# Shaping an antibody Fv against H-NS

The target is H-NS from Alphaproteobacteria, a bacterial DNA-binding protein, and its sequence here may represent just one domain.

Target sequence: MNLDKMNKAELLELQKKVGAAVKNYDDRIRAEAQNKLEAMAKEMGFSLADFTGGKKGKATSAAPKYVHPENPGKTWSGRGRQPQWFKDAIDSGKKPEDLAI

Starting antibody Fv: VH: QVQLQESGPGLVKPSETLSLTCTVSGGSVDTHYWSWIRQPPGKGLEWIGYIYNSRRKNYNPSLKSRVTISVDTAKNQFSLNLNSVTAADTAVYYCARAAYLKSLFGIYSFVLDVWGQGTPVTVSS VL: DIVMTQSPLSLPVTPGEPASMSCRSSQSLEDDDGNDKLDWYLQKPGQSPQLLIYLAYSRASGVSDRFSGSGSGTNFTLKISRVEAEDVGVYYCMQMLEFPGTFGPGTKVDIK

Folding the sequences together gives this model.
């Protein structure tokens, strides 16, 4: 590909396509790795769920949305049961936005 | 990309205050958690505390009465003050960035992903 | 505070051979979702620590696949499949599940 032979409109379109590809790179590589691991587990007589506690979807967690006010090692995605630390913070007068990452 | 550099005096007298600064380059001090860690000579690592966005901070209970961590957004720096030092506070002091790192399985963990070079501090008369 | 212990404290190794070291915690490092929040850091001679493994098993970016982590709950292992000279240093396990975050005493790996 010779960039010096492209006009400005072609260069701008290429830049847009490259930007989109870069943005999705980690997700694509993650998906490829997960598929390979699933195939390997299947060859050995397992599913990935057998290694992650037996529920589909447990192999991944949702991105952290909230953080413990005194311990950044504790987070909550906002999905499922509320952690006790989240309930305690709300009961003490904090708002969910005060706990947002 | 992000780089951290500690600065401050290498020698502090007993009972005085140890003041160190960490300069952040290649990123903004407002966007992450920032920590201080120390390592006494020939010993392991001790986590001192953290700060995020000037409002979220916490300190190791062993040091809490003597420690303050602060942020200077204008200079893109964060700092450590340790009051009333003794010989036991002699150590190499590291600043570090803490971040939520995503695994290949989409699981997030809070880790110390970027460290400064460390600055040695001796507490002596 | 969660107390972290490591063994051995000194690990002489031969290049090309495998090496293994362990880390134990005074309480489970399993979070509410069943994930083990145990990290490994390597401090090479004269350098600051660097992240090696997180979530007990996950290699940090740029870390060789010669390194693997295993274990759960309170008992964790770091393995090097084939030791190289650049692997010399002190290996620390660390937890940040409970505040304050705490490090183990380290395993010093030296070439024999």
């Amino acid at each position: 590909m010779n960039l010096d032979k492209m006009n400005k409109a072609e260069l701008l379109e290429l830049q847009k396509k490259v930007g989109a590809a870069v943005k999705n790179y980690d997700d694509r590589i993650r998906a490829e790795a997960q598929n390979k691991l699933e195939a390997m587990a299947k060859e050995m007589g397992f599913s990935l769920a057998d290694f992650t506690g037996g529920k589909k979807g447990k192999a991944t967690s949702a991105a952290p949305k909230y953080v413990h006010p005194e311990n950044p090692g504790k987070t909550w995605s906002g999905r499922g049961r509320q952690p006790q630390w989240f309930k305690d913070a709300i009961d003490s007068g904090k708002k969910p936005e005060d706990l947002a990452i | 990309q992000v780089q951290l550099q500690e600065s401050g005096p290498g020698l502090v007298k007993p009972s005085e205050t140890l003041s160190l600064t960490c300069t952040v380059s290649g990123g903004s001090v407002d966007t992450h958690y920032w920590s201080w860690i120390r390592q006494p000579p020939g010993k392991g690592l001790e986590w001192i505390g953290y700060i995020y966005n000037s409002r979220r901070k916490n300190y190791n209970p062993s040091l809490k009465s003597r420690v303050t961590i602060s942020v200077d957004t204008a200079k893109n720096q964060f700092s450590l003050n340790l009051n009333s030092v003794t010989a036991a506070d002699t150590a190499v002091y590291y600043c570090a960035r803490a971040a939520y790192l995503k695994s290949l399985f989409g699981i997030y963990s809070f880790v110390l992903d970027v460290w400064g070079q460390g600055t040695p501090v001796t507490v002596s008369s | 505070d969660i107390v972290m212990t490591q063994s051995p404290l000194s690990l002489p190794v031969t290049p090309g051979e495998p090496a293994s070291m362990s880390c134990r915690s005074s309480q489970s490092l399993e979070d509410d979702d069943g994930n083990d929040k145990l990290d490994w850091y390597l401090q090479k001679p004269g350098q600051s620590p660097q992240l090696l493994i997180y979530l007990a098993y996950s290699r940090a970016s740029g870390v060789s696949d010669r390194f693997s982590g295993s274990g759960s709950g309170t008992n964790f292992t770091l393995k090097i499949s084939r030791v190289e000279a650049e692997d010399v240093g002190v290996y620390y396990c660390m937890q940040m599940l409970e505040f304050p975050g705490t490090f183990g005493p380290g395993t010093k790996v030296d070439i024999k």

The site centres on a proline-containing loop, target P64 to T75, and the chain's tail, D98 to I101. HC and LC mark the antibody's heavy and light chains, each numbered sequentially, and all other residues belong to the target. Every structure and outcome here is a model's prediction, and none has been checked by experiment.

## The margins of the site

What does HC R55->K do in CDR-H2, where the arginine has no stable contact with the target?

Result: Expected binding is essentially unchanged, and the starting design stays. The pose moves, but the lysine also finds no partner, which probably explains why the choice of cation matters little here.

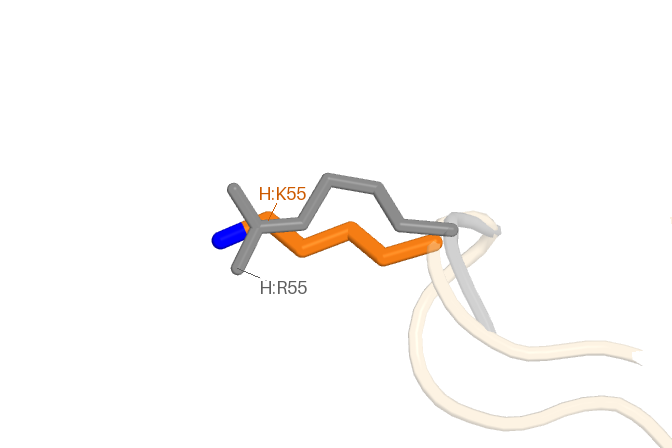
HC R55->K, with the old side chain gray and the new one orange; target residues, blue in close-ups, are too distant to be drawn. Each close-up shows one of several predicted models, with close polar atoms joined by dashes; the text goes by what most predictions agree on, which may be fewer bonds.

What about HC G106->H, at a CDR-H3 glycine that only grazes target R30, T60 and S61?

Result: The mutant is expected to bind about as well as the start and is not kept. The histidine rests against S61 in a shifted pose, apparently adding little.

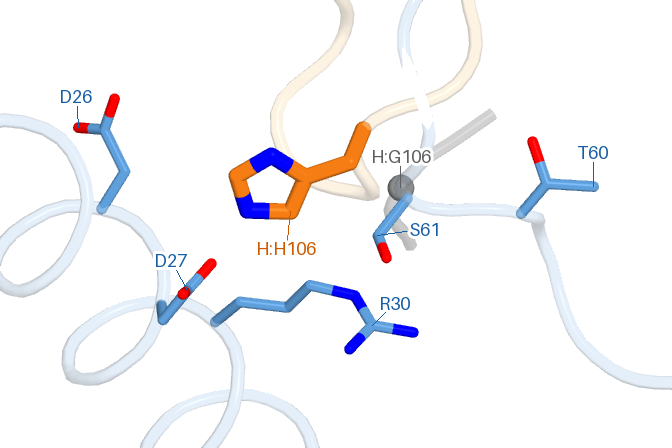
HC G106->H near target R30, T60 and S61.

## The target's tail and proline loop

How does HC R56->F/F105->N/Y108->W fare? HC R56 hydrogen-bonds to the backbone of target D98 and A100. In CDR-H3, HC F105 brushes R30, A59 and T60, while HC Y108 lies against A63 and P64.

Result: This mutant is expected to be a stronger binder and becomes the best design so far. In an altered pose, HC F56 meets V67, L99 and A100, and HC W108 covers A62 to P64 with a hydrogen bond to the A62 backbone. HC N105 makes only glancing contact, while HC R55 now bonds to the E97 and A100 backbone. Broader nonpolar contact may be responsible, though no single mutation can take the credit.

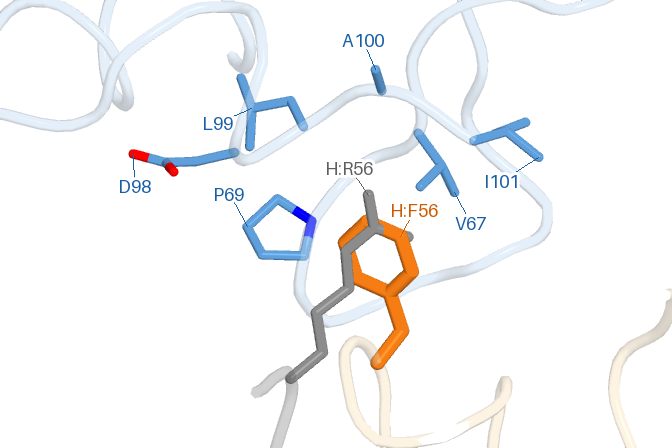
HC R56->F beside target V67, P69 and D98 to I101.

What happens with HC F56->D, replacing the ring that touches target V67, L99 and A100?

Result: A weaker binder is expected. The aspartate holds no lasting contact, and HC R55 loses its bond to E97. A short, charged side chain probably suits this hydrophobic patch poorly, especially with acidic D98 nearby.

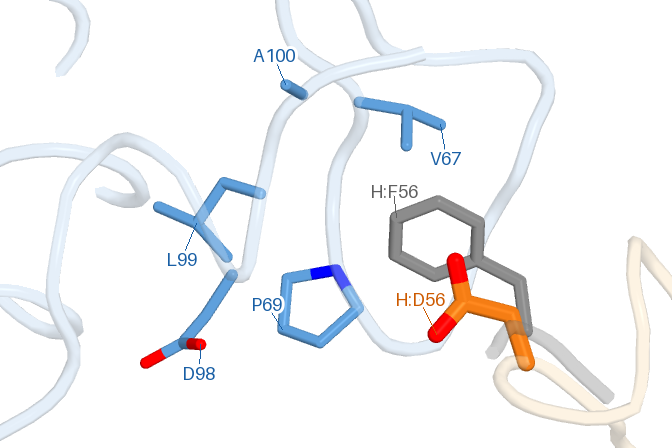
HC F56->D near target V67, L99 and A100.

What follows from HC F110->G, at a CDR-H3 ring that sits against target P72?

Result: The mutant is expected to be a far weaker binder, and no reliable pose emerges. Glycine offers the proline no side chain to lean on and may also make CDR-H3 too flexible.

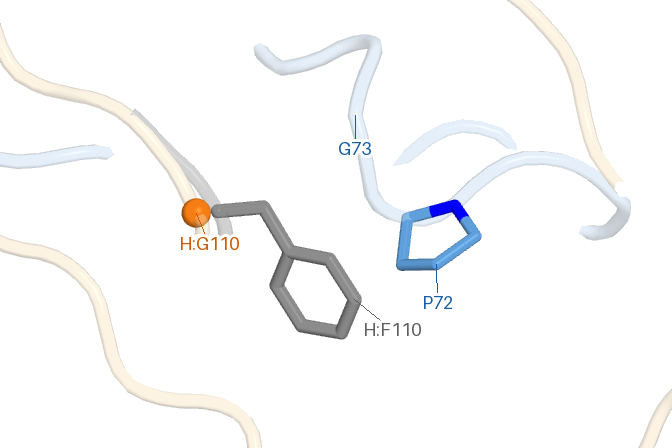
HC F110->G, overlaid on the earlier pose, with target P72 and G73.

And HC Y33->F, which removes the hydroxyl from a CDR-H1 ring that also contacts target P72?

Result: This one is expected to be a stronger binder, and it is carried forward. The phenylalanine keeps P72 and adds V67 and I101. Without a polar tip that is costly to bury, the ring can probably settle closer to these hydrophobic side chains.

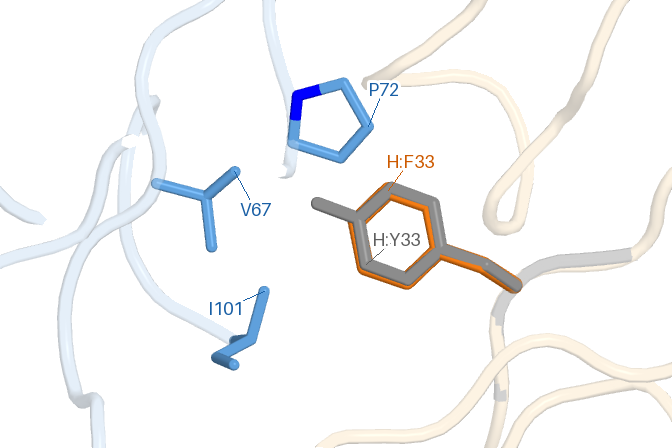
HC Y33->F among target V67, P72 and I101.

What does HC F56->Y do, adding a hydroxyl to the ring that now contacts target V67, P69, L99 and I101?

Result: The expectation is a weaker binder, so phenylalanine stays. The tyrosine hydrogen-bonds to the backbone of D98, L99 and A100 but lets go of P69. The new bonds apparently fail to repay the cost of taking the hydroxyl out of water and repositioning the ring.

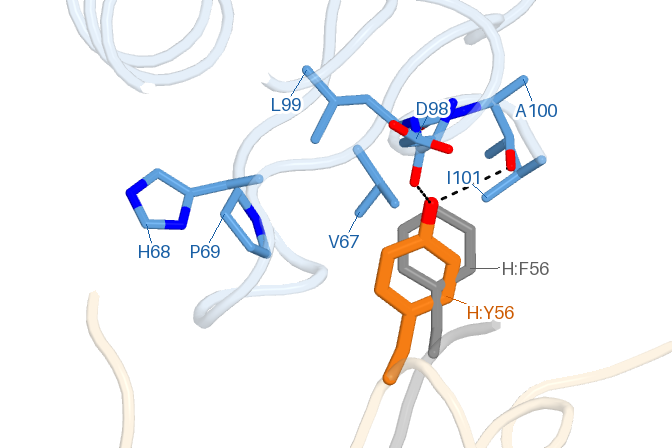
HC F56->Y between target V67 to P69 and D98 to I101.

How does HC Y50->R turn out, at a CDR-H2 tyrosine resting on target P72?

Result: It is expected to be a weaker binder than the best design so far. The arginine retains P72 and bonds to the E70 backbone, and LC D36 gains a salt bridge to target K55. However, the pose shifts, HC F33 loses V67 and I101, and HC F56 loses I101. That disrupted hydrophobic cluster is the likely cost.

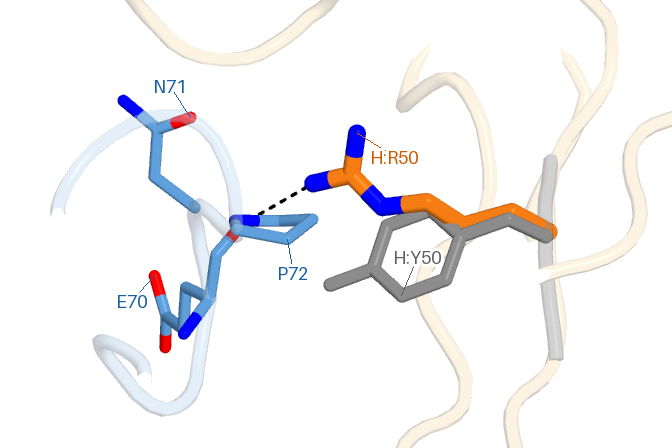
HC Y50->R beside target E70, N71 and P72.

## CDR-H3 and the stretch around P64

What comes of HC R97->Y/Y100->W/L104->I/D113->N? Of these CDR-H3 residues, only HC Y100 steadily engages the target, touching P64, T75 and I101 and hydrogen-bonding to the P72 backbone.

Result: A far weaker binder is expected, with no trustworthy pose. Tryptophan may be too bulky for the tyrosine's place, or the changes at the loop's base may reshape CDR-H3. The mutant cannot separate these possibilities.

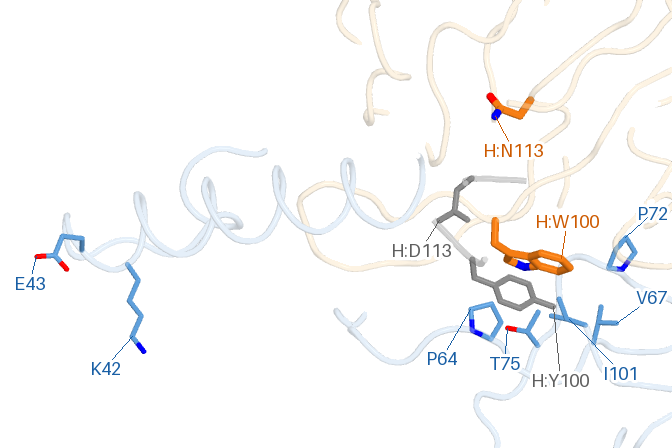
HC Y100->W/D113->N, with target residues including P64, P72, T75 and I101.

What about HC L101->Y/G106->S/D113->N? HC G106 now hydrogen-bonds to target S61 through its backbone, while the other two have no regular partner.

Result: No real change in binding is expected, and the mutations are left behind. As the pose adjusts, HC S106 touches T60, HC W108 moves its backbone bond from S61 to T60, and LC D33 reaches K58. HC Y101 and HC N113 remain unengaged. The contacts seem to be exchanged for others of similar value.

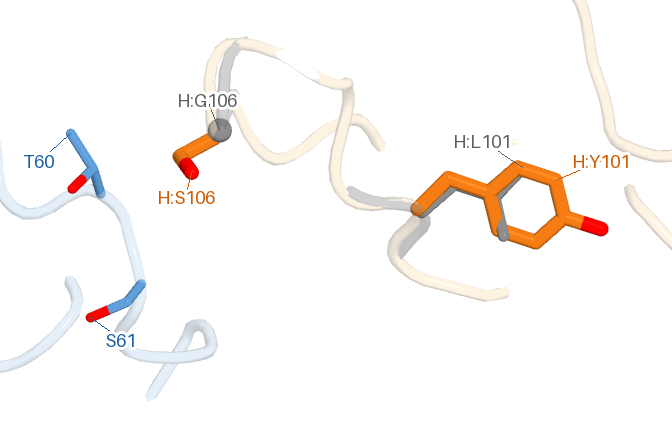
HC G106->S/L101->Y, with target T60 and S61.

What is the effect of HC W108->S, where the indole lies over target A63 and P64 and bonds to the S61 backbone?

Result: The serine mutant is expected to be a weaker binder. The pose changes, and the small side chain only skims P64. This alanine and proline surface seems to need a broad partner.

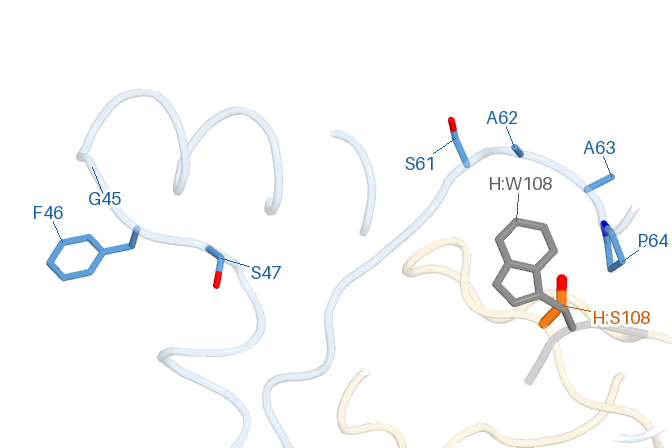
HC W108->S near target S61 to P64.

## CDR-H2 and its neighbours

How does HC N58->W fare, replacing an asparagine that hydrogen-bonds to the backbone of target E70?

Result: It is expected to be a weaker binder. The tryptophan contacts V67, P69, E70 and P72 and bonds to the P69 backbone, but in the shifted pose HC F33 loses V67 and HC F56 loses P69. The large ring probably competes for surface its neighbours already cover.

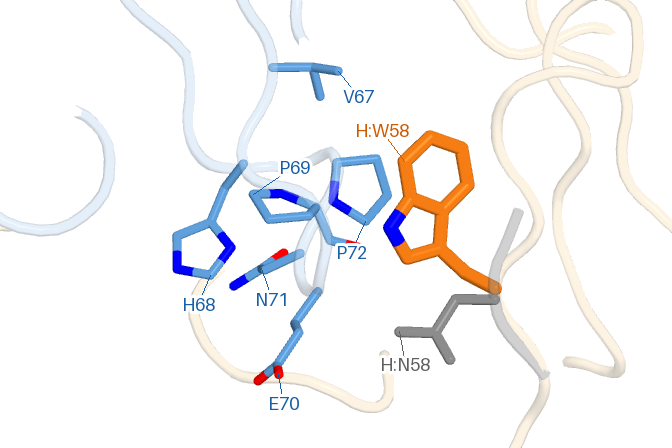
HC N58->W along target V67 to P72.

What does HC R55->K do in the current design, where the arginine bonds to the backbone of target A100?

Result: Here a stronger binder is expected, and the lysine is kept. It bonds to the backbone of both E97 and A100. The pose also shifts, pairing LC E30 with target K55 and the HC G106 backbone with that of T60, while HC W108 releases S61. The same mutation made no difference at the start, probably because this position was not yet engaging the tail.

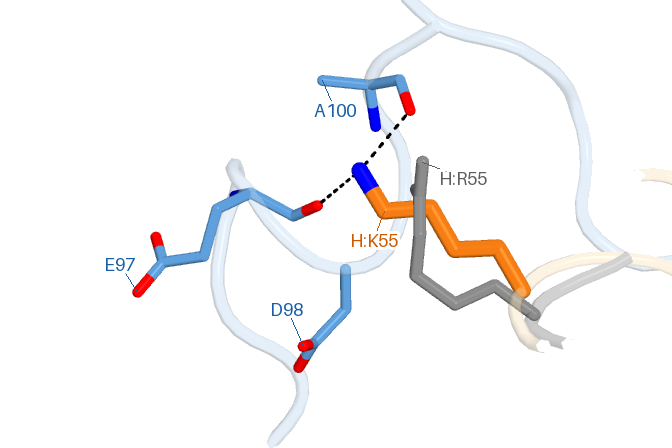
HC R55->K beside target E97, D98 and A100.

What happens with HC T31->G/F56->R/I107->S/W108->F? HC T31 makes no steady contact, HC F56 touches target V67, P69, L99 and I101, and HC I107 meets A59. HC W108 spans A62 to P64 and bonds to the A62 backbone.

Result: Together these are expected to give a weaker binder. HC R56 bonds to the backbone from D98 to A100, but of the ring's nonpolar partners it keeps only L99. HC F108 loses A62, HC S107 just brushes K58, and HC G31 stays free. In the new pose HC K55 loses both bonds and HC F33 leaves P72, so the damage may well be shared.

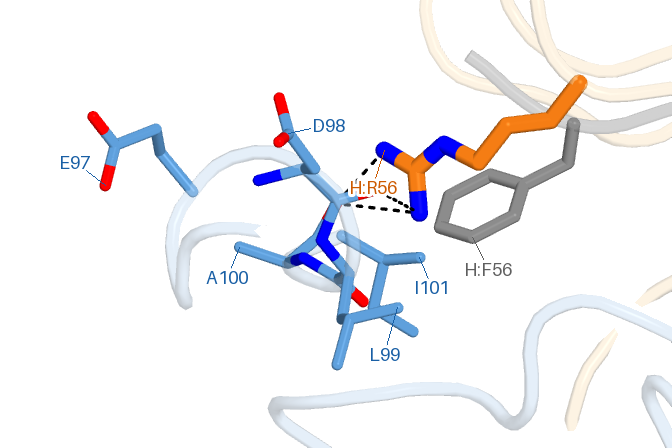
HC F56->R beside target E97 to I101.

## Around P72 and the light chain

What comes of HC N53->G/F110->L together with LC F99->V/G101->W? HC F110 contacts target P72, and LC F99 in CDR-L3 grazes E70 and N71. Neither HC N53 nor LC G101 has a stable partner.

Result: The combination is expected to be a stronger binder and becomes the best design so far. HC L110 keeps P72, and LC W101 joins it there. LC V99 lightly touches E70, HC G53 stays free, and LC E30 switches its salt bridge from target K55 to K56. A smaller leucine may leave room for the tryptophan to enclose the proline, but none of these mutations is tested alone.

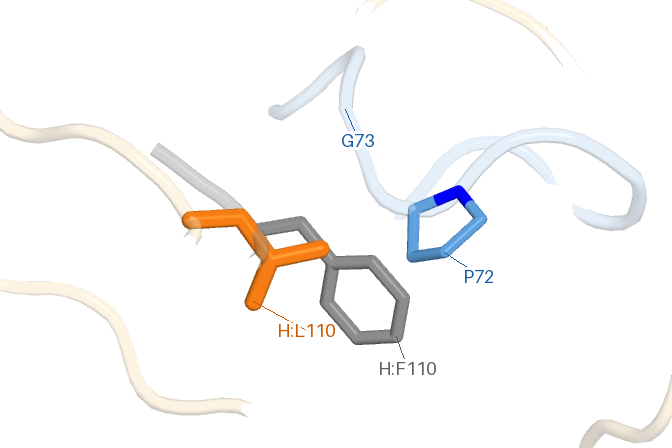
HC F110->L beside target P72 and G73.

How does HC Y100->P turn out, given the tyrosine's contacts with target P64, T75 and I101 and its bond to the P72 backbone?

Result: With proline, the design is expected to be a weaker binder. Only P64 remains in reach, and despite new contacts with G73 and K74 elsewhere, HC F56 loses P69 and HC N58 loses E70. Proline probably cannot bridge the loop and tail as tyrosine does, and it has no hydrogen bond to donate.

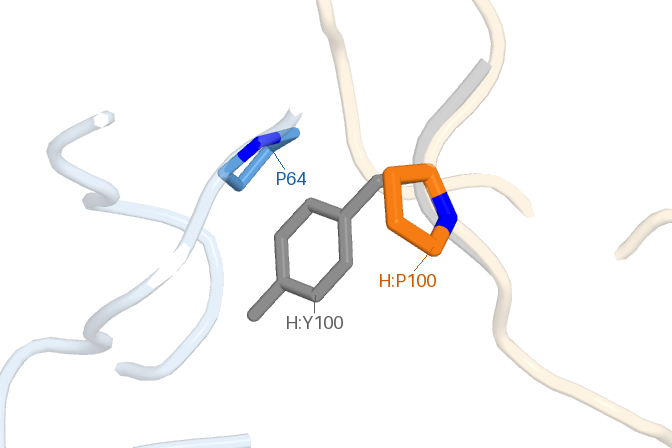
HC Y100->P beside target P64.

What follows from HC F33->Y/K55->R/F56->R/N105->L? HC F33 contacts target V67, P72 and I101, and HC K55 bonds to the E97 and A100 backbone. HC F56 touches V67, P69 and L99, while HC N105 skims D50, F51 and A59.

Result: This mutant is expected to be a far weaker binder. In a changed pose, HC Y33 keeps only P72, HC R55 disengages, HC R56 bonds only to the A100 backbone, and HC L105 meets Q34. Three of the mutations restore starting residues, and the loosened hold on V67 and the tail plausibly explains the drop.

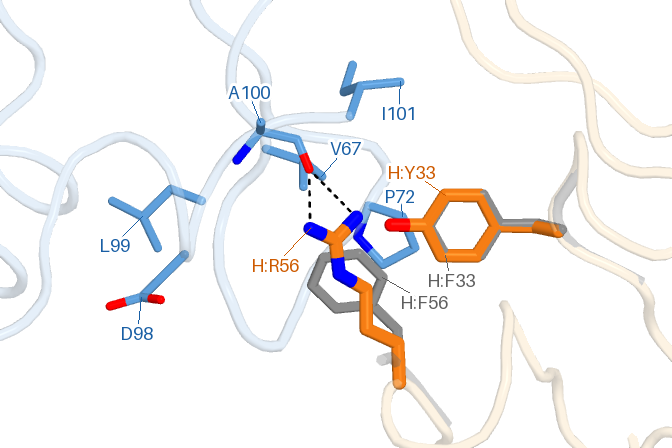
HC F56->R/F33->Y, with target V67, P72 and D98 to I101.

What about HC L104->H with LC K37->R/A60->F? LC K37 in CDR-L1 grazes target G73, while HC L104 and LC A60 have no consistent contact.

Result: The mutant is expected to be an equally good binder and is not adopted. HC H104 reaches D50, LC R37 still only grazes G73, and LC F60 finds no partner. These positions seem too peripheral to matter much.

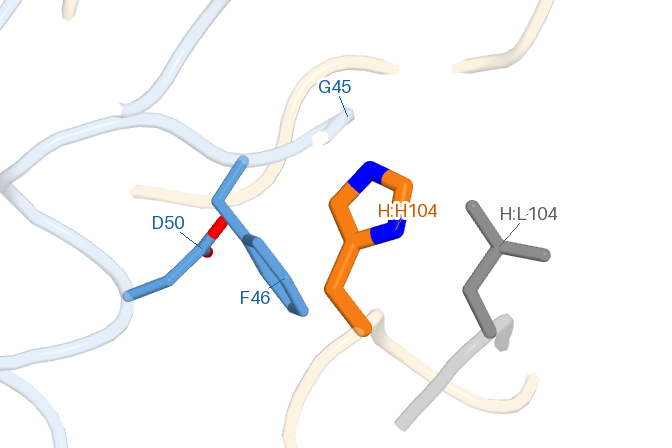
HC L104->H near target G45, F46 and D50.

## What the target wants

The best design overall carries HC Y33->F/N53->G/R55->K/R56->F/F105->N/Y108->W/F110->L and LC F99->V/G101->W. It is expected to be a far stronger binder than the start, although its predicted interface is only moderately certain.

Final antibody Fv: VH: QVQLQESGPGLVKPSETLSLTCTVSGGSVDTHFWSWIRQPPGKGLEWIGYIYGSKFKNYNPSLKSRVTISVDTAKNQFSLNLNSVTAADTAVYYCARAAYLKSLNGIWSLVLDVWGQGTPVTVSS VL: DIVMTQSPLSLPVTPGEPASMSCRSSQSLEDDDGNDKLDWYLQKPGQSPQLLIYLAYSRASGVSDRFSGSGSGTNFTLKISRVEAEDVGVYYCMQMLEVPWTFGPGTKVDIK

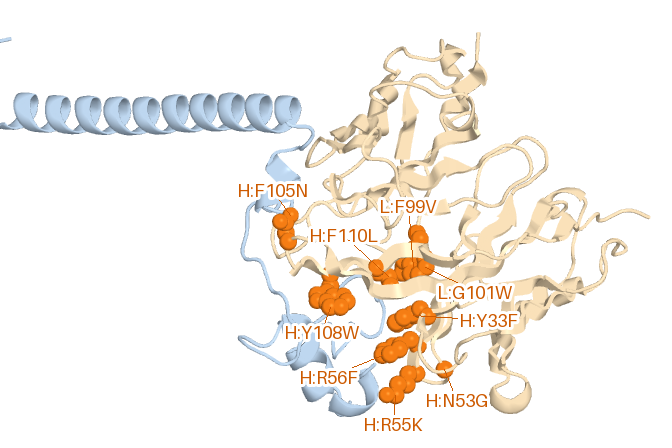
The final complex, with the target pale blue, the binder pale orange and side chains that differ from the start as orange spheres.

The predictions favor nonpolar cover for the patch formed by target V67, P69, P72, L99 and I101. Phenylalanine suits HC 33 and HC 56, outperforming tyrosine at both. Target P72 is best surrounded by rings and hydrophobic side chains, here HC F33, HC Y50, HC L110 and LC W101. A broad ring at HC 108 covers A62 to P64, and HC Y100 links the loop to the tail.

The favored polar contacts mostly address the target's backbone: lysine at HC 55 for E97 and A100, a compact asparagine at HC 58 for E70, and the HC Y100 hydroxyl for P72.

The predictions argue against charge or a hydroxyl at HC 56, arginine at HC 50, tryptophan at HC 58, and cutting HC 100, HC 108 or HC 110 down to a small residue. Extra hydrogen bonds and contacts bring no predicted benefit when they displace the hydrophobic cluster.